# A nanobody on the helical face of a mycobacterial TPR protein

The binder covers a largely helical surface of a TPR repeat-containing protein from Mycobacterium, where small and hydrophobic side chains lie among acidic groups and arginines. The binder is a nanobody (VHH) of 113 residues.

Target sequence: MARGSEAVELSGDAADELRIVAAGARADLGQLEQALTVLSTPQLDPGRTGSTAARLFYAYAEILLALGRGDEALQWFLRSAAADIDGVTDAEDRVDELGAREQK

Starting nanobody: QVQLVESGGGLVQPGRSLRLSCAASGYNFRILTLAWYRQAPGKQRELVASINMFGETDYADSVKGRFTISRDNGKNTVYLQMNSLKPEDTAVYYCNVLRSNYWGQGTQVTVSS

Residues are numbered sequentially along each chain, not by an antibody scheme. Nothing here is measured in a lab: the structures are predictions, and each effect is judged by a computed score for the interface.

At the start, the nanobody reaches the target through R30, I31 and T33 in CDR1, M53, F54 and E56 in CDR2, and V97 in CDR3. Each round mutates the template, meaning the best design so far, and is compared with it.

## Round 1

The mutations are T33D, F54L, V97L and L98M. Binder T33 has a backbone hydrogen bond to target D28, which V97 rests against and L98 grazes, while F54 lies against target I20, R55, Y58 and T89.

The variant is predicted to bind much more weakly, with no reliable placement on the target. An aspartate beside target D28 may be repelled, but the four effects cannot be separated.

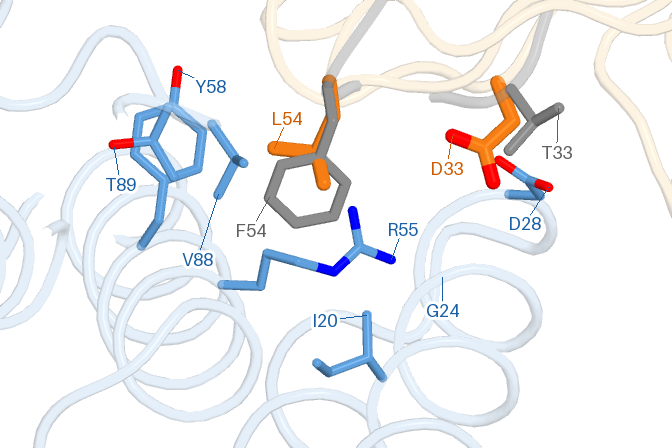
F54L and T33D, overlaid on the template's pose near target I20, D28, R55 and Y58, with old side chains gray, new ones orange and target residues blue. Dashes in these pictures mark polar contacts in a single prediction; the text counts only contacts that most of the models share.

## Round 2

F54E replaces the ring that meets target I20, R55, Y58 and T89, and L98F enlarges a side chain that only brushes target D28.

The pair is far inferior by the score, and its binding mode is uncertain. Glutamate could in principle pair with target R55, but it probably makes a poor neighbour for I20 and Y58.

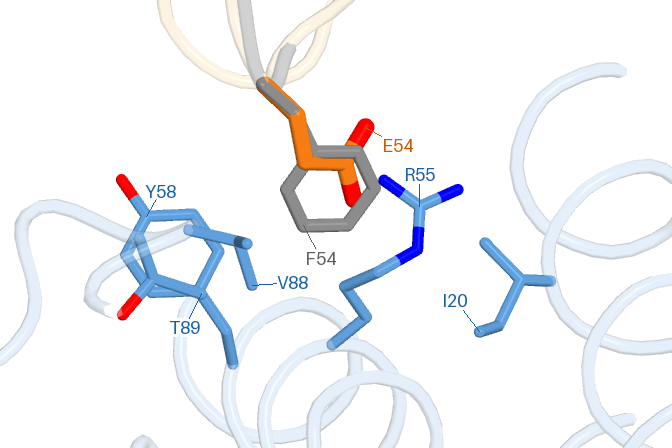
F54E overlaid on the template's pose among target I20, R55, Y58 and T89.

## Round 3

Here F54A joins N28D, R30I and I31D. Binder N28 skims target L32 and A66, and I31 sits against target A27 and E62. Binder R30 lies along target E62 and the like-charged R94, forming salt bridges with D90 and E97.

Together they are expected to hurt badly, and no dependable complex emerges. Removing a positive charge and adding two negative ones near target E62 plausibly contributes, as does losing the ring.

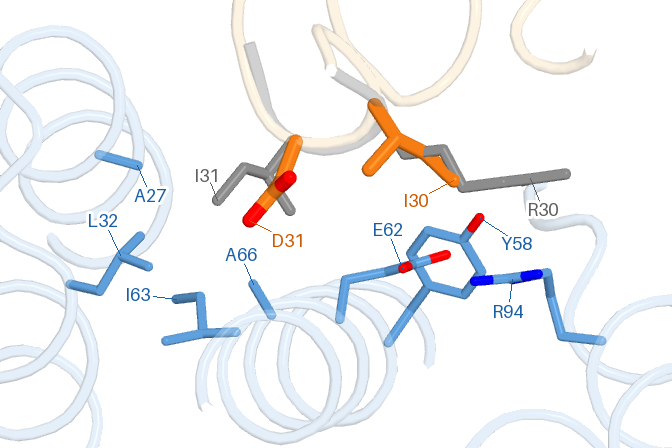
R30I and I31D overlaid on the template's pose near target A27, E62 and R94.

## Round 4

This round combines R30N, T33V, E56L and L98H. Binder R30 pairs with target D90 and E97, E56 pairs with target R55, and T33 and L98 both touch target D28.

Predicted binding is much weaker, and the nanobody's position is unresolved. Both residues that make salt bridges disappear at once, which may explain much of the loss.

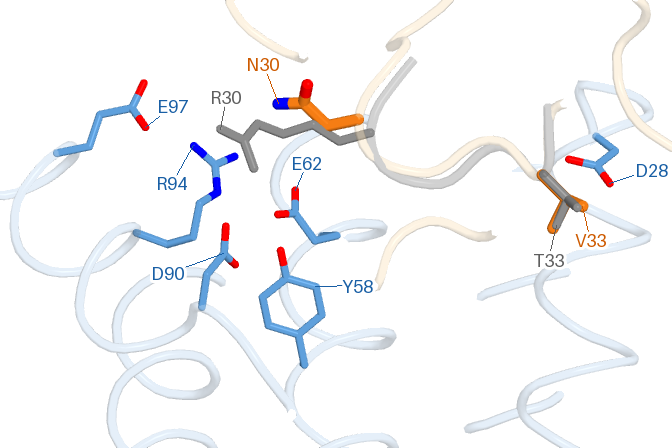
R30N and T33V overlaid on the template's pose near target D28, E62, D90 and E97.

## Round 5

R30T alone replaces the arginine that runs past target E62 and R94 to reach D90 and E97.

The design is inferior by the score and cannot be placed with confidence. Threonine is short and neutral, so the likely lesson is that reaching the target's acids outweighs any repulsion from its R94.

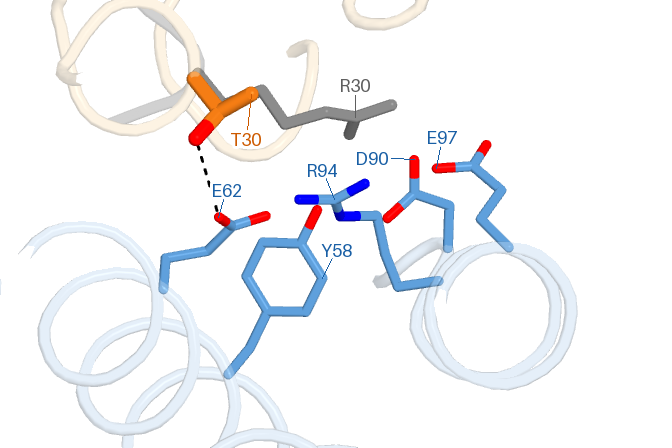
R30T with target E62, D90, R94 and E97.

## Round 6

F54P changes the CDR2 residue nestled against target I20, R55, Y58 and T89, and L98M changes a marginal neighbour of target D28.

This variant is predicted to bind far more weakly, with no trustworthy geometry. Proline offers less surface than phenylalanine and constrains the backbone, so it is the likelier cause, though it is not tested alone.

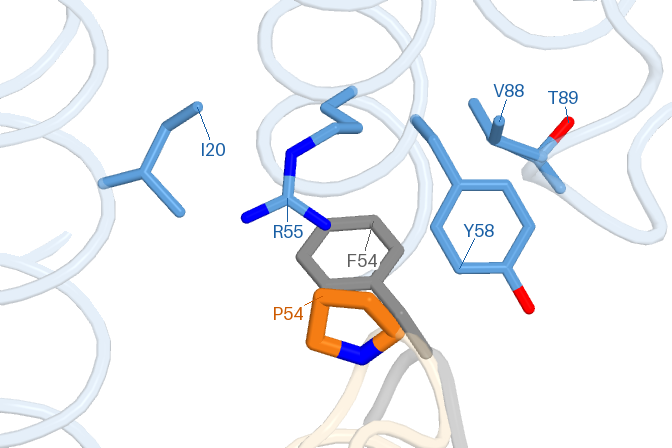
F54P overlaid on the template's pose beside target I20, R55 and Y58.

## Round 7

T33Y puts a large aromatic residue where the binder's threonine makes a backbone hydrogen bond to target D28.

The mutation is expected to hurt. That bond survives, but binder M53 loses its contact with target E62. The bulkier ring may nudge the neighbouring CDR2 out of its fit.

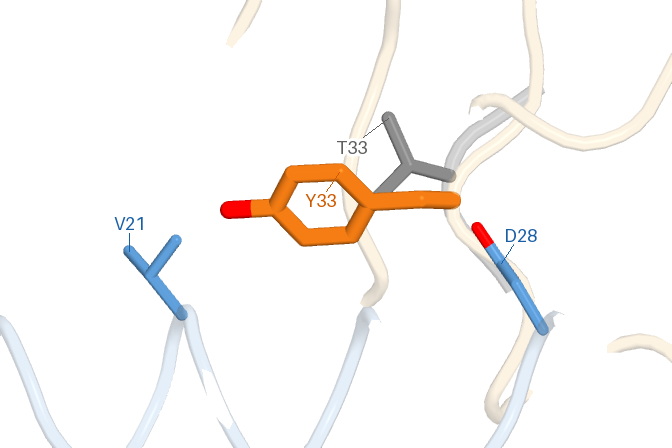
T33Y beside target V21 and D28.

## Round 8

The mutations are R30M, I31P, L32Y and F54W. Binder R30 bridges to target D90 and E97, I31 meets target A27 and E62, L32 grazes target A27 and D28, and F54 occupies the patch around target Y58.

The result is far inferior by the score, without a credible docked structure. Loss of the arginine fits round 5, and proline could also distort CDR1.

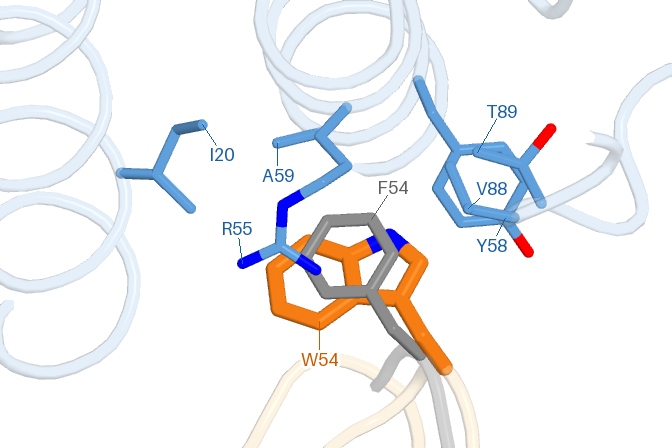
F54W overlaid on the template's pose near target I20, R55, Y58 and A59.

## Round 9

F54Q by itself swaps the ring lying against target I20, R55, Y58 and T89 for a polar amide.

The nanobody is predicted to bind much more weakly and has no well-defined position. One mutation at this site is therefore enough for a large loss. Presumably the patch needs a flat, nonpolar face, which glutamine cannot supply.

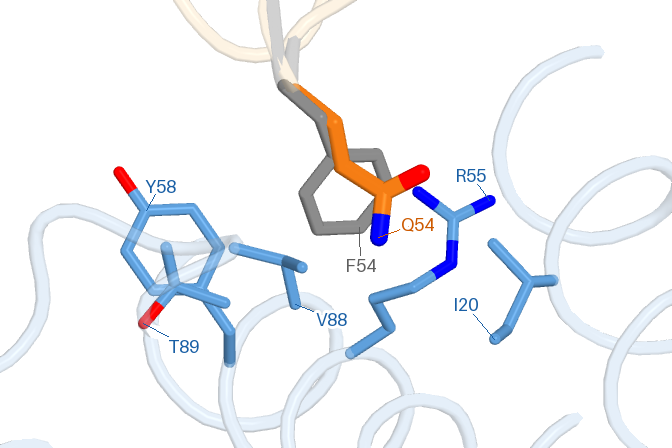
F54Q overlaid on the template's pose among target I20, R55, Y58 and T89.

## Round 10

N28L, R30Y, F54W and L98R arrive together. Binder N28 lightly touches target L32 and A66, and L98 target D28. Binder R30 holds target D90 and E97, and F54 contacts the target's I20 and Y58 patch.

The set is expected to hurt severely, and the complex is poorly determined. With both R30 and F54 replaced, little can be learned about the other two mutations.

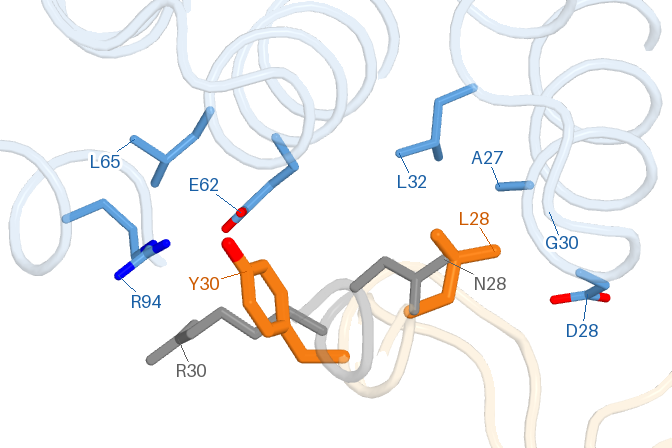
R30Y and N28L overlaid on the template's pose near target L32, E62, L65 and R94.

## Round 11

I31V removes one carbon from the binder side chain resting on target A27 and E62.

This design is predicted to bind more tightly and becomes the template. Valine keeps both contacts, so they do not explain the gain by themselves. A smaller branched side chain may simply seat more comfortably between the target's helices.

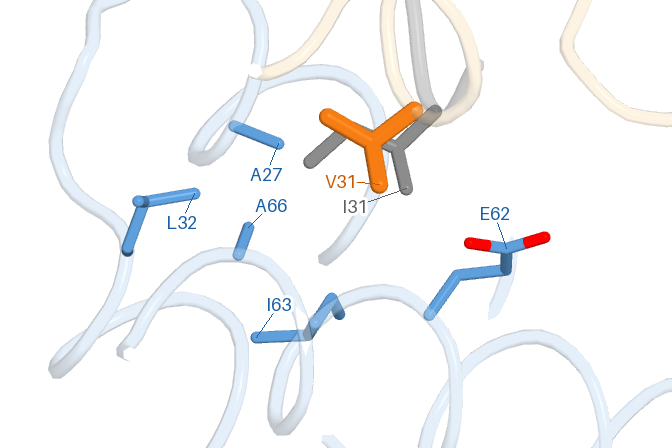
I31V with target A27, E62, I63 and A66.

## Round 12

L32K adds a charge where the binder's leucine skims target A27 and D28. F54E replaces the ring, which in this template touches target I20, R55 and Y58.

The variant is much inferior by the score and cannot be reliably positioned. As in round 2, a carboxylate probably suits the nonpolar patch badly, and any attraction between the lysine and target D28 does not compensate.

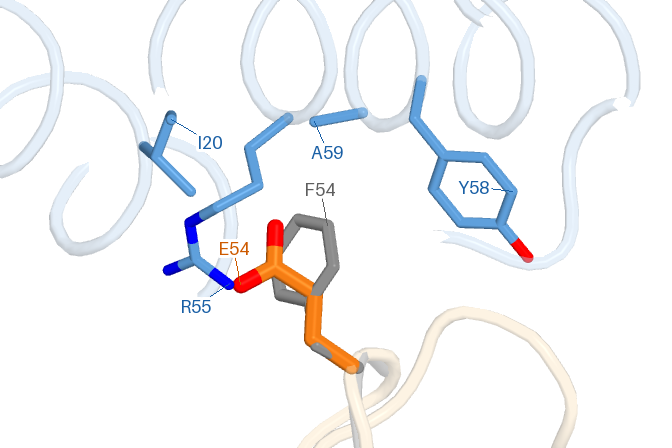
F54E overlaid on the template's pose near target I20, R55, Y58 and A59.

## Round 13

N28K lengthens a residue in slight contact with target L32 and A66, and F54W enlarges the ring against target I20, R55 and Y58.

Binding is predicted to be far weaker. Binder K28 leans on target L32, and W54 keeps the ring's contacts while adding target A59. However, binder R30 loses a salt bridge it makes with target E62 in the template. Either mutation might disturb that pairing, and extra contacts need not mean a better fit.

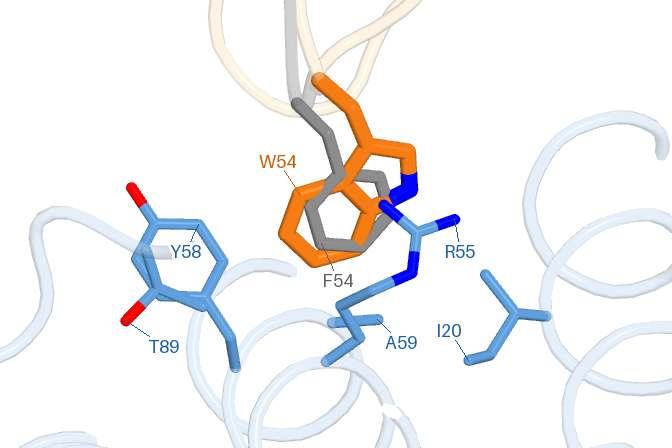
F54W among target I20, R55, Y58 and A59.

## Round 14

Next come Y27W, T33I, F54M and R99G. Binder Y27 brushes target A66, T33 now has a further hydrogen bond to target D28 besides the backbone one, F54 meets target I20, R55 and Y58, and R99 has no lasting contact.

These mutations are expected to hurt greatly, leaving the binding mode in doubt. Isoleucine lacks threonine's hydroxyl and methionine lacks a rigid ring, and either could matter.

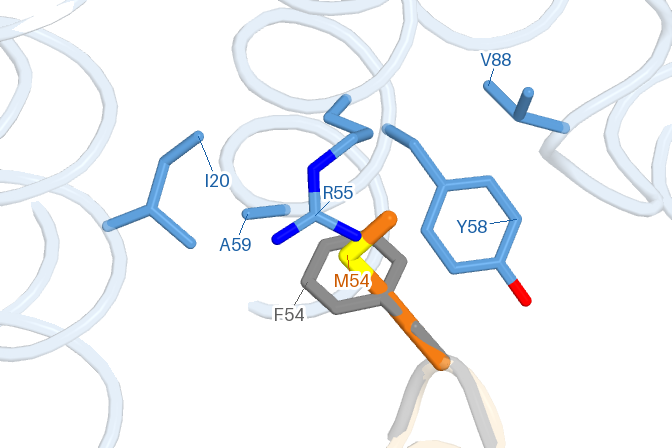
F54M overlaid on the template's pose near target I20, R55 and Y58.

## Round 15

Y27M and N28Y alter adjacent CDR1 residues at the rim of the interface. Binder Y27 just reaches target A66, and N28 grazes target L32 and A66.

The pair is superior by the score, and both enter the template. Binder M27 makes no persistent contact, whereas Y28 lies against target L65 and A66 and hydrogen bonds to target E62 and R94. Tyrosine seems well matched to a nonpolar ledge with charged groups beside it, although its effect is not isolated from Y27M.

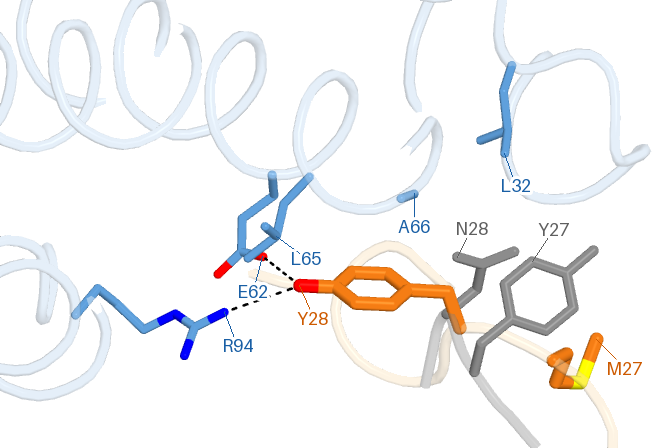
N28Y and Y27M with target E62, L65, A66 and R94.

## Round 16

The mutations are R30N, L32M, T33H and F54A. Binder R30 now forms salt bridges with target E62 and D90, L32 skims target A27 and D28, T33 hydrogen bonds to target D28, and F54 covers target I20, R55 and Y58.

The design is predicted to bind much more weakly, with no convincing placement. It changes three positions where single mutations have already hurt, so the damage may well be shared.

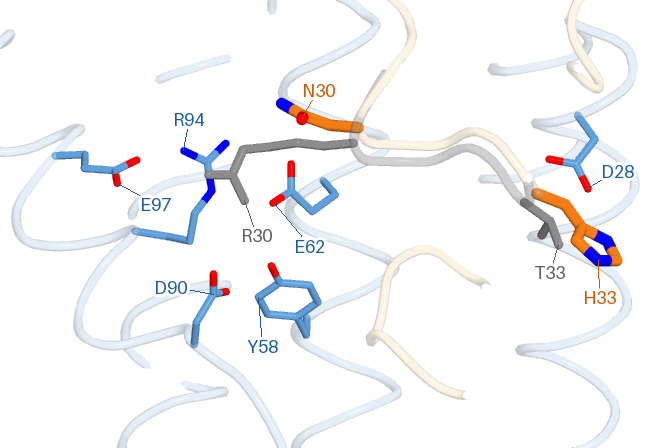
R30N and T33H overlaid on the template's pose near target D28, E62 and D90.

## Round 17

N52D and G55K change CDR2 residues with no stable target contact. In CDR3, L98F replaces a light contact with target D28, and R99G removes an arginine that now rests on target A25 and forms a salt bridge with D28.

The combination is expected to help, and all four are carried forward. Binder D52 and K55 still make no steady contact, F98 grazes target D28, and G99 brushes target L29. Elsewhere, binder V31 gains target I63, while T33 keeps only its backbone bond to target D28. The loops may settle differently, but the contacts do not clearly explain the gain or single out a mutation.

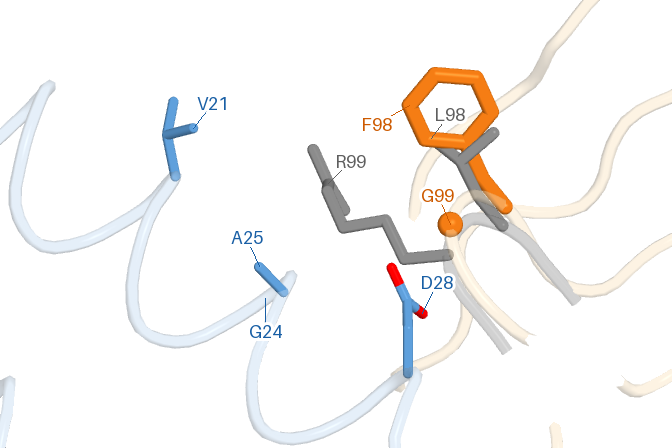
R99G and L98F near target V21, G24, A25 and D28.

## Round 18

Y28W comes with F54V, G99D and S100T. Binder Y28 bonds to target E62 and R94 while covering L65 and A66, and F54 meets target I20, R55 and Y58. Binder G99 and S100 both skim target L29, and S100 also target D28.

The variant is far inferior by the score, and its placement is unreliable. Losing the tyrosine hydroxyl, shrinking F54 and adding an acid near target D28 are all plausible causes.

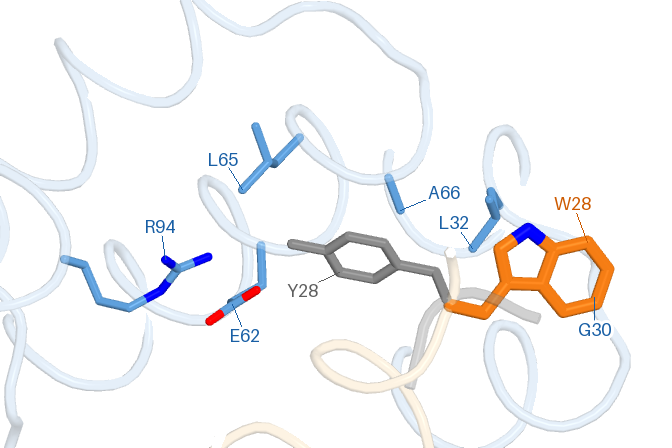
Y28W overlaid on the template's pose near target E62, L65, A66 and R94.

## The best design

The best design comes from round 17 and carries Y27M, N28Y, I31V, N52D, G55K, L98F and R99G. It is predicted to bind much more tightly than the starting nanobody, with a confidently modelled interface.

Final nanobody: QVQLVESGGGLVQPGRSLRLSCAASGMYFRVLTLAWYRQAPGKQRELVASIDMFKETDYADSVKGRFTISRDNGKNTVYLQMNSLKPEDTAVYYCNVFGSNYWGQGTQVTVSS

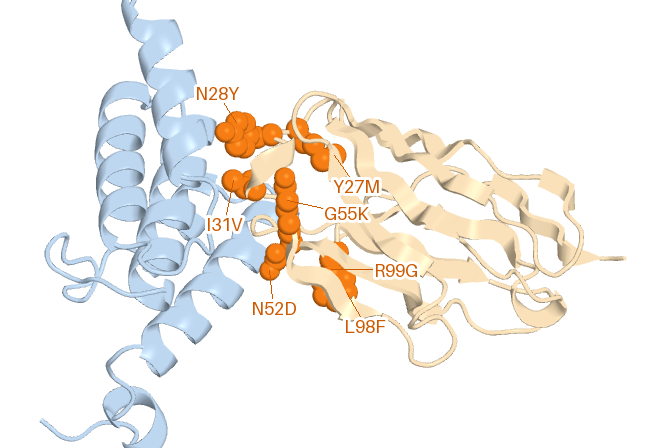
The whole final complex, with the target pale blue, the binder pale orange and side chains that differ from the start as orange spheres.

## What this target wants

The predictions favor an interface carried mainly by CDR1 and CDR2. Binder position 54 wants phenylalanine against target I20, R55 and Y58. Every variant replacing it fares far worse, even with tryptophan, though only glutamine is tested alone. Position 30 favors a long, positive arginine that reaches target E62 and D90.

Around these, the models favor a compact valine at binder position 31, against target A27, E62 and I63, and a tyrosine at 28 that combines nonpolar contact with hydrogen bonds. Threonine suits position 33 beside target D28. Binder M53 lies against target Y58, A59 and E62, E56 pairs with target R55, and V97 meets target D28, but none of these three is tested separately.

By these predictions, a designer should avoid replacing F54, giving up the reach and charge of R30, or putting a bulky ring at 33, and should be wary of new acids facing target D28 or E62. Binder positions 27, 52, 55, 98 and 99, at or beyond the rim, appear to leave more room for change.